# Mutating a nanobody against a Streptomyces anti-sigma factor antagonist

The target, an anti-sigma factor antagonist from Streptomyces: MSDLTFTVEASPSGQCVLDVTGDLDLHTAHRLQHTLDGLAFAGGLVIDLSGVTYCDSTGLTALVGAYRRTQAEHTGFALCGTSQELTRIFQIVGIDQIVAMYDTADQASQALRDAAGRAR

The starting nanobody: QVKLEESGGGSVQAGGSLRLSCAASGHTSNYLAAGWFRQVPGKEREGVARISRILGSTWYADSVRDRFTISQDNAKNTVYLQMNSLKLEDTAIYYCTLPQLGFGRRLNVATVWGQGTQVTVSS

Structure prediction before any mutation:
Amino acid sequence: MSDLTFTVEASPSGQCVLDVTGDLDLHTAHRLQHTLDGLAFAGGLVIDLSGVTYCDSTGLTALVGAYRRTQAEHTGFALCGTSQELTRIFQIVGIDQIVAMYDTADQASQALRDAAGRAR
Amino acid sequence: QVKLEESGGGSVQAGGSLRLSCAASGHTSNYLAAGWFRQVPGKEREGVARISRILGSTWYADSVRDRFTISQDNAKNTVYLQMNSLKLEDTAIYYCTLPQLGFGRRLNVATVWGQGTQVTVSS
Repeated sequence: MSDLTFTVEASPSGQCVLDVTGDLDLHTAHRLQHTLDGLAFAGGLVIDLSGVTYCDSTGLTALVGAYRRTQAEHTGFALCGTSQELTRIFQIVGIDQIVAMYDTADQASQALRDAAGRAR
Repeated sequence: QVKLEESGGGSVQAGGSLRLSCAASGHTSNYLAAGWFRQVPGKEREGVARISRILGSTWYADSVRDRFTISQDNAKNTVYLQMNSLKLEDTAIYYCTLPQLGFGRRLNVATVWGQGTQVTVSS
């Protein structure tokens, strides 16, 4: 049975950091969408994918949906912790062309904070 | 089941153009990319072009960049390959594909391939 779990943290500068662990697929992707509906991320959203062990096209679509939501809310968005295999898939889908990717959540949070400072 | 029907292949003189079409039927919403591969008999299949069906970004092999253009018509569920300035080395069987994208232990659907269409470039 597919399972997906989330840990939500706020960075010191106000980014919402969502740690996603498990299978991001047809059975679980709706839980990502639901979780985002309950979060405040005006300071930016970081999704940490270091715990993702399986991802299918429904999971990839949910990540594009998260991006589109942050664009509609005029907030920053970054990914971190992507495996080599997931990064290759992101390149095929084009996610790497629209979303910045970092090794760690701290790097992603700092990048979003820095970008917000320059825009103000 | 998803099926792919290729068309537009044929013979053309070097420097000419052809447009390949790949019409998909069935439920394709779970396929986030489409692509074209080619194969010369006795050689390994090589990627030619790829398009993201959800984001629209494209990729091209260096050997065809600036000569070939991949595009899509979502209303017709069809992917195209416009091939300009054709060379003798472009002679191959061209295959359309909808790759299954994902990783991990439980990929349950296979990549879909068309049956191929012959492109022959003559001097």

The site combines a hydrophobic, largely helical surface (target Leu60, Val64, Ile89, Ile92, Val93, Ile95 and Ile98) with loops carrying Tyr54, Cys55, Asp23 and Asp25. Initially, CDR1 and CDR2 lie against the helices, while CDR3 reaches the loops. Both chains are numbered sequentially, without an antibody scheme. Mutated residues always belong to the binder, and the residues they touch to the target. Nothing here is measured: all structures and effects on binding are computed.

## Round 1

G104S adds a side chain to a CDR3 glycine that grazes target Thr53 and Tyr54. The mutation is predicted to make the nanobody bind far worse. No reliable complex emerges, and such slight contacts do not explain why; this version of the loop may need glycine's flexibility.

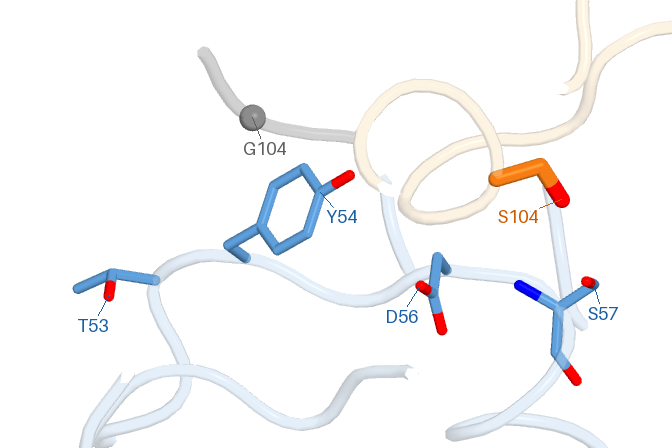
G104S overlaid on the parent pose near target Thr53, Tyr54 and Asp56, with the old residue gray, the new orange and the target blue. The close-ups each come from a single predicted structure, whose polar contacts are dashed; the text goes by what most predictions agree on, which may be fewer bonds.

## Round 2

R50M, S52I, F103A and G104W come together. Arg50 rests on target Ile92, and Ser52 hydrogen-bonds to the Val93 backbone. Phe103, beside Gly104, nestles among target Tyr54, Leu86 and Ile89 and pairs backbones with Cys55. The set sharply lowers predicted affinity. The binder cannot be placed reliably, and no single mutation can be blamed.

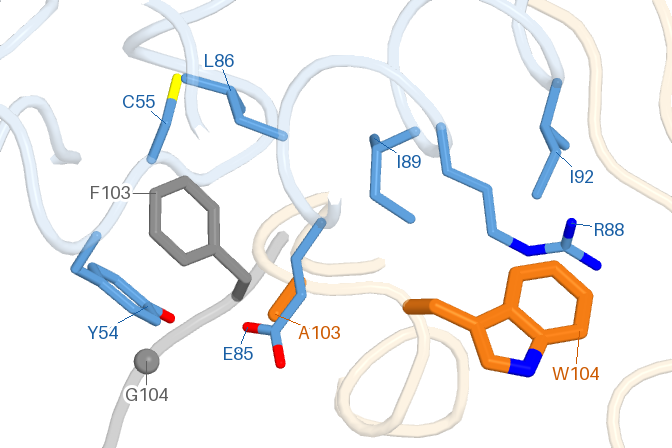
F103A and G104W near target Tyr54, Cys55, Leu86 and Ile89.

## Round 3

R50T, S52A, F103L and G104S revisit the same positions and contacts. Per the model, they probably cost much of the affinity. The binding mode is uncertain, and since G104S is damaging alone here, we learn little about leucine at 103.

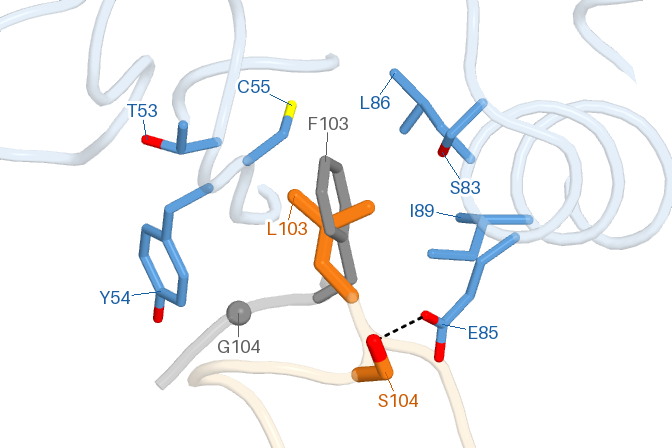
F103L and G104S near target Tyr54, Cys55, Glu85 and Leu86.

## Round 4

L55T replaces a CDR2 leucine lying across target Val64, Val93, Gly94, Ile95 and Ile98. The modelled complex appears far less stable than with the parent sequence. No clear pose results, plausibly because a short, branched side chain with a hydroxyl suits this greasy patch poorly.

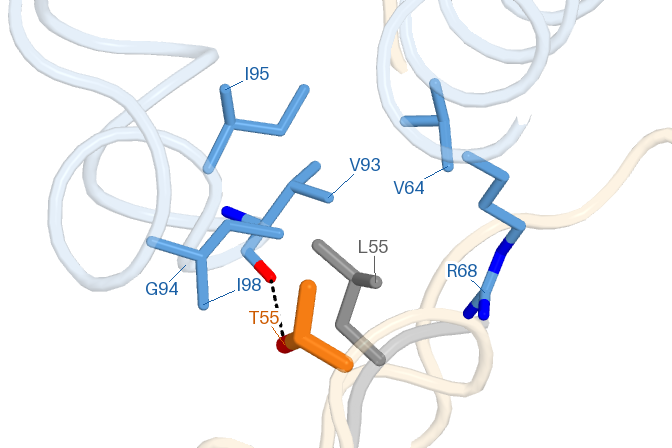
L55T near target Val64, Val93, Ile95 and Ile98.

## Round 5

This round combines L32W, L101R, F103T and R105N. Besides Phe103's contacts, it involves Leu32 on target Ser57, Leu60 and Val93, Leu101 on Ile89 and Ile92, and Arg105 brushing Asp23 and Tyr54. The nanobody becomes a much weaker predicted binder, without a dependable pose. Bulk and charge against hydrophobic helices are possible causes.

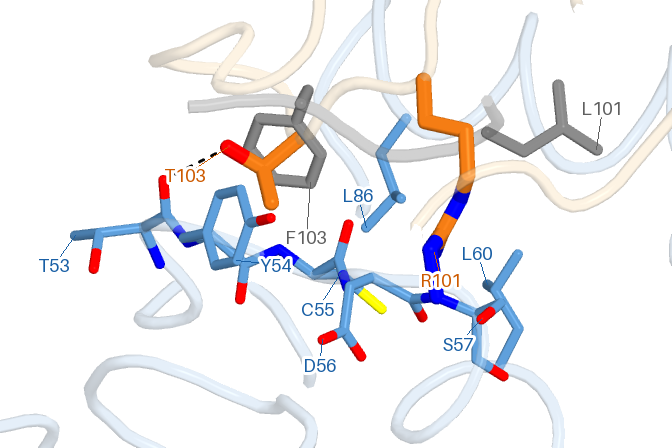
F103T and L101R near target Tyr54, Cys55, Ser57 and Leu60.

## Round 6

A33L, S57N, P99E and G104S alter the margins. Ala33 skims target Ile92, binder Ser57 skims Val93 and Gly94, Gly104 grazes Tyr54, and Pro99 has no steady partner. The predicted interaction weakens.

Leu33 now meets target Ile92, Asn57 touches Gly94 and hydrogen-bonds to Gln97, and Ser104 leans on Tyr54. However, binder Arg50 loses Ile92 and Phe103 loses Val52 and Ile89, so peripheral gains may come at the expense of central packing.

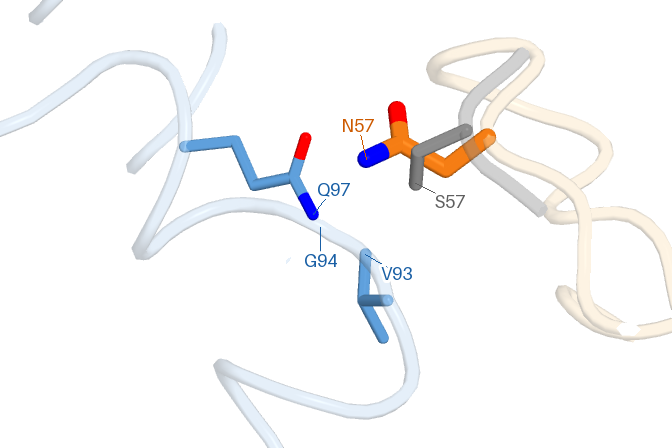
S57N near target Val93, Gly94 and Gln97.

## Round 7

L101P, F103S, G104N and R106Y rewrite the CDR3 stretch covering target Ile89, Ile92, Cys55 and Tyr54, including Arg106's backbone hydrogen bond to Tyr54. They are predicted to make binding far worse. No convincing complex forms, perhaps because two large hydrophobic side chains go at once. The starting nanobody remains the parent sequence.

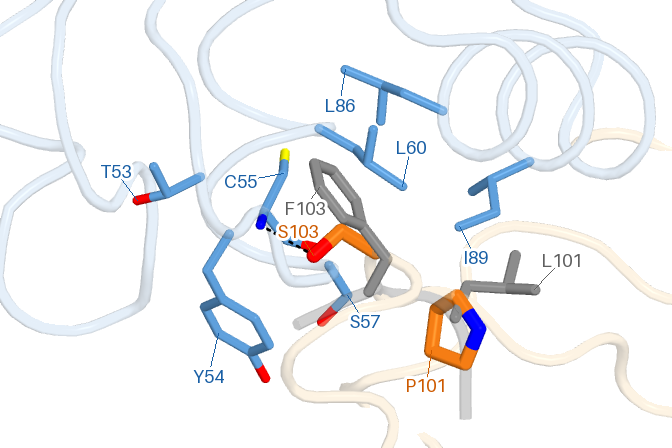
F103S and L101P near target Tyr54, Cys55, Leu60 and Ile89.

## Round 8

F103P removes the ring lodged among target Tyr54, Leu86 and Ile89, at the residue that pairs backbones with Cys55. It raises predicted affinity greatly, giving a new parent sequence.

Pro103 has no steady contact, and the pose shifts. Binder Leu32 trades target Ser57 and Leu60 for Ile89 and Ile92, Ser29 gains a backbone hydrogen bond to target Ser57, and Arg50 leaves Ile92. Proline restricts the backbone, so it probably favors a loop shape that seats the whole nanobody better.

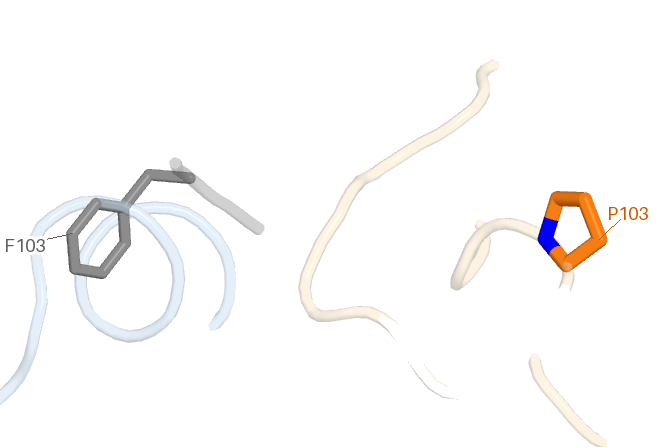
F103P, with the old binder laid onto the new pose and no target residue close enough to draw.

## Round 9

Next come S29D, L55G, Q100M and G104S. Ser29's backbone bonds to target Ser57, Leu55 covers the Val64 patch, and Gln100 and Gly104 lack steady partners. Per the model, the set probably boosts affinity, and all four carry forward.

Asp29 keeps the backbone bond, Gly55 and Met100 make no lasting contact, and Ser104 grazes target Tyr54. Binder Ile54 gains Val64 in place of Leu60, Arg53 gains Val93, and Ser52's hydrogen bond moves to the Ile92 backbone. This repacking may compensate for the missing leucine.

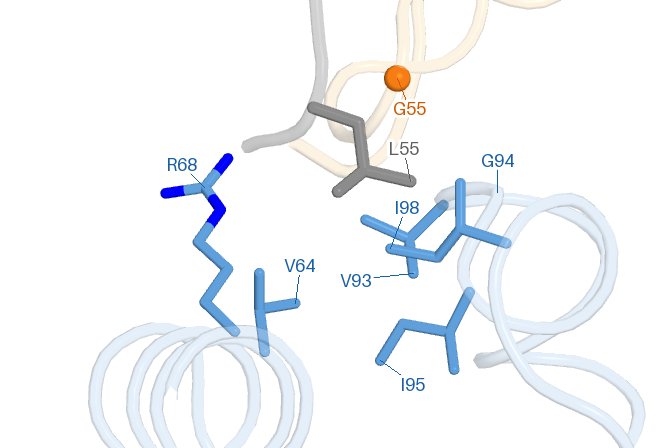
L55G near target Val64, Val93, Ile95 and Ile98.

## Round 10

R106S shortens a CDR3 arginine that now only brushes target Tyr54. The computed complex appears far less stable than with the parent sequence. Its pose is unresolved, which that faint contact does not explain.

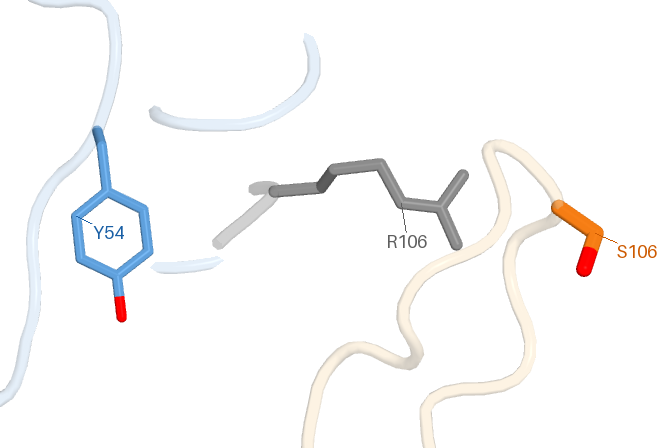
R106S overlaid on the parent pose beside target Tyr54.

## Round 11

The mutations are I54V, S104D, R105K and V109I. Ile54 contacts target Val64, Val93 and Ile95, Ser104 grazes Tyr54, Arg105 forms salt bridges with Asp23 and Asp25, and Val109 touches Ile92. The nanobody becomes a weaker predicted binder.

Yet Val54 adds target Gly94 and Ile98, Lys105 keeps both bridges, and Ile109 adds Arg88 and Ile89. Asp104 still grazes Tyr54, while binder Leu107 loses Cys55. The contacts offer no clear explanation, though a new carboxylate near an acidic region may be unfavorable.

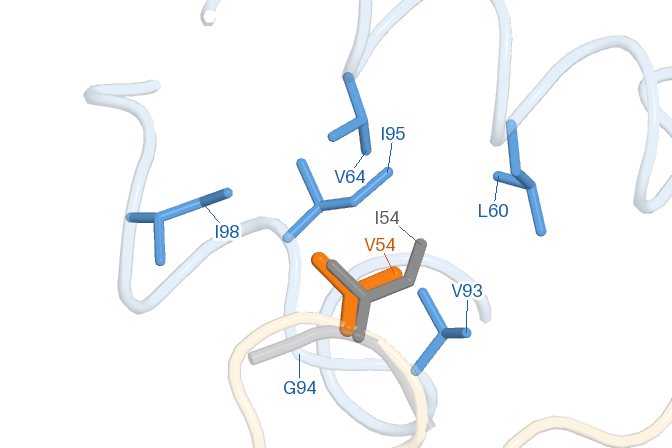
I54V near target Val64, Val93, Gly94, Ile95 and Ile98.

## Round 12

L32E, R53E, R105E and L107N span all three CDRs. Leu32 lies on target Ile89, Ile92 and Val93, Arg53 on Val93, and Leu107 on Tyr54, Cys55, Leu86 and Ile89, while Arg105 bridges the aspartates. The predicted interaction weakens greatly, leaving no trustworthy pose. Glu105 would probably repel the aspartates, and polar replacements for the leucines would be costly to bury.

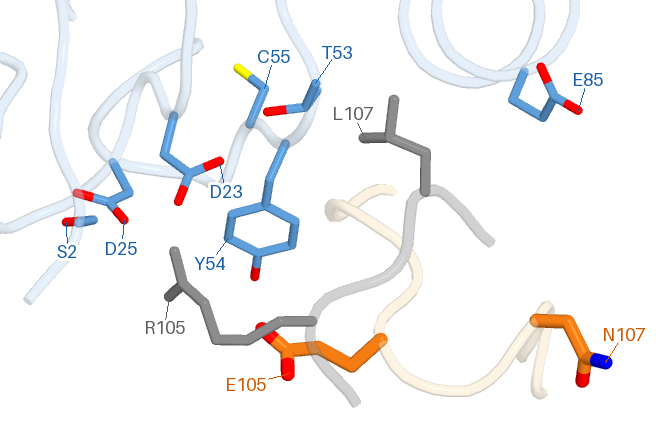
L107N and R105E overlaid on the parent pose near target Asp23, Asp25, Tyr54 and Cys55.

## Round 13

N30Y, R53Y, I54E and S57H follow. Asn30 hydrogen-bonds to target Ser57, Arg53 and Ile54 sit against Val93, and binder Ser57 touches Gln97. The set is predicted to make the nanobody bind far worse. No pose is well defined; a buried charge at 54 and lost hydrogen bonds at 30 are both plausible causes.

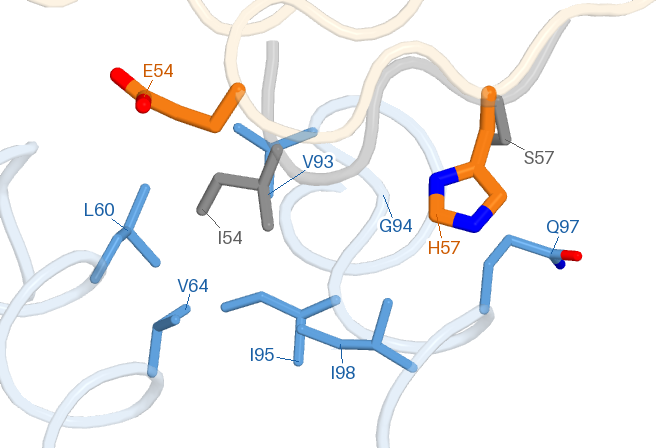
I54E and S57H overlaid on the parent pose near target Val64, Val93, Ile95 and Gln97.

## Round 14

N108D puts a charge on a CDR3 residue that just reaches target Ile89. It lowers predicted affinity steeply. Asp108 has no steady partner, binder Asn30 loses its bond to the target Ser57 backbone, and Leu107 loses Cys55, suggesting an indirect disturbance of the loops.

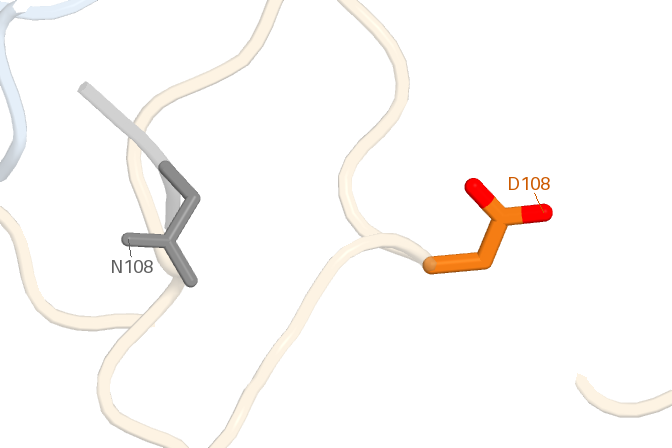
N108D, with the old binder laid onto the new pose and no target residue close enough to draw.

## Round 15

This round makes Y31I, G55L, P99E and R106S. Tyr31 and Gly55 lack steady contacts, Pro99 rests on target Ile92, and Arg106 brushes Tyr54. Per the model, the combination probably boosts affinity, and it becomes the parent sequence.

Leu55 again covers target Val64, Val93, Gly94 and Ile98, while the other three positions keep their contact patterns. Binder Arg50 and Ser52 now bond to the Ile92 and Val93 backbones respectively, although Asp29 loses target Ser57 and Arg53 loses Val93. Refilling the hydrophobic patch is an attractive explanation, but it is not isolated. The contacts do not show why R106S is tolerated here.

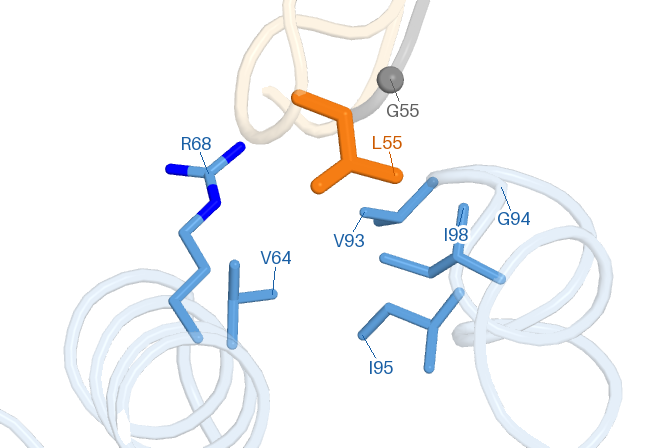
G55L near target Val64, Val93, Gly94 and Ile98.

## Round 16

N30Y, S52G, L55T and S57Y affect Asn30's bonds to target Ser57, Ser52's bond to Val93, Leu55's patch and binder Ser57's light touch on Val93. The modelled complex appears less stable than with the parent sequence.

Tyr30 disengages and Gly52 hardly reaches target Val93. Thr55 bonds to the Val93 backbone and touches Ile95 and Ile98, and Tyr57 bonds to Gln97. These gains apparently fail to repay the lost hydrogen bonds and leucine packing.

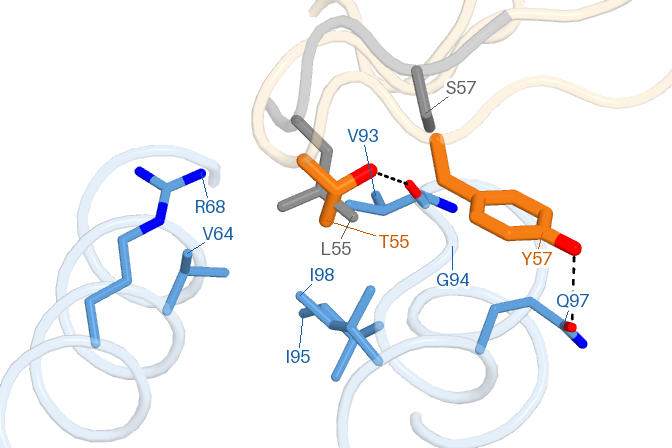
L55T and S57Y near target Val93, Ile95, Gln97 and Ile98.

## What this target wants

The best design comes from round 15 and is predicted to bind far better than the start, with a confidently modelled interface. It carries S29D, Y31I, P99E, Q100M, F103P, G104S and R106S.

Its sequence: QVKLEESGGGSVQAGGSLRLSCAASGHTDNILAAGWFRQVPGKEREGVARISRILGSTWYADSVRDRFTISQDNAKNTVYLQMNSLKLEDTAIYYCTLEMLGPSRSLNVATVWGQGTQVTVSS

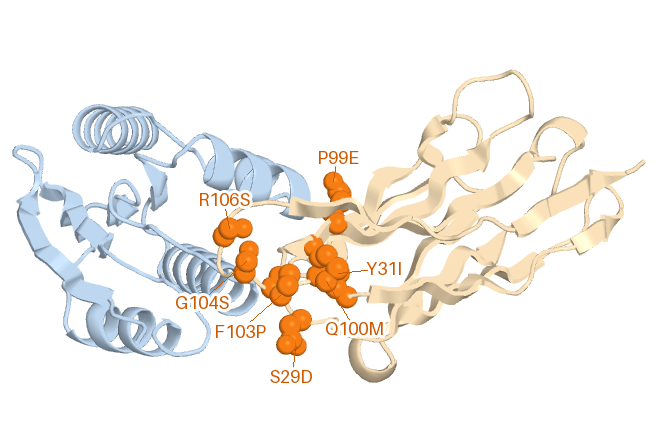
The final complex, with the target pale blue, the binder pale orange and side chains that differ from the start as orange spheres.

The predictions favor aliphatic side chains over the target's helices: binder Leu32, Leu101, Leu107 and Val109 around Ile89 and Ile92, and Ile54 and Leu55 around Val93. They favor hydrogen-bonding groups alongside, with Asn30 engaging target Ser57, and Arg50 and Ser52 engaging the Ile92 and Val93 backbones. A positive charge at binder 105 complements target Asp23 and Asp25. Most of these preferences are inferred from contacts and grouped mutations; the one isolated gain is proline at 103, which seems to act through loop shape.

The predictions argue against charges on the hydrophobic face, threonine at 55, aspartate at 108 and probably an acid at 105. Serine at 104 or 106 depends on the surrounding sequence, so each is best judged by how the whole nanobody sits.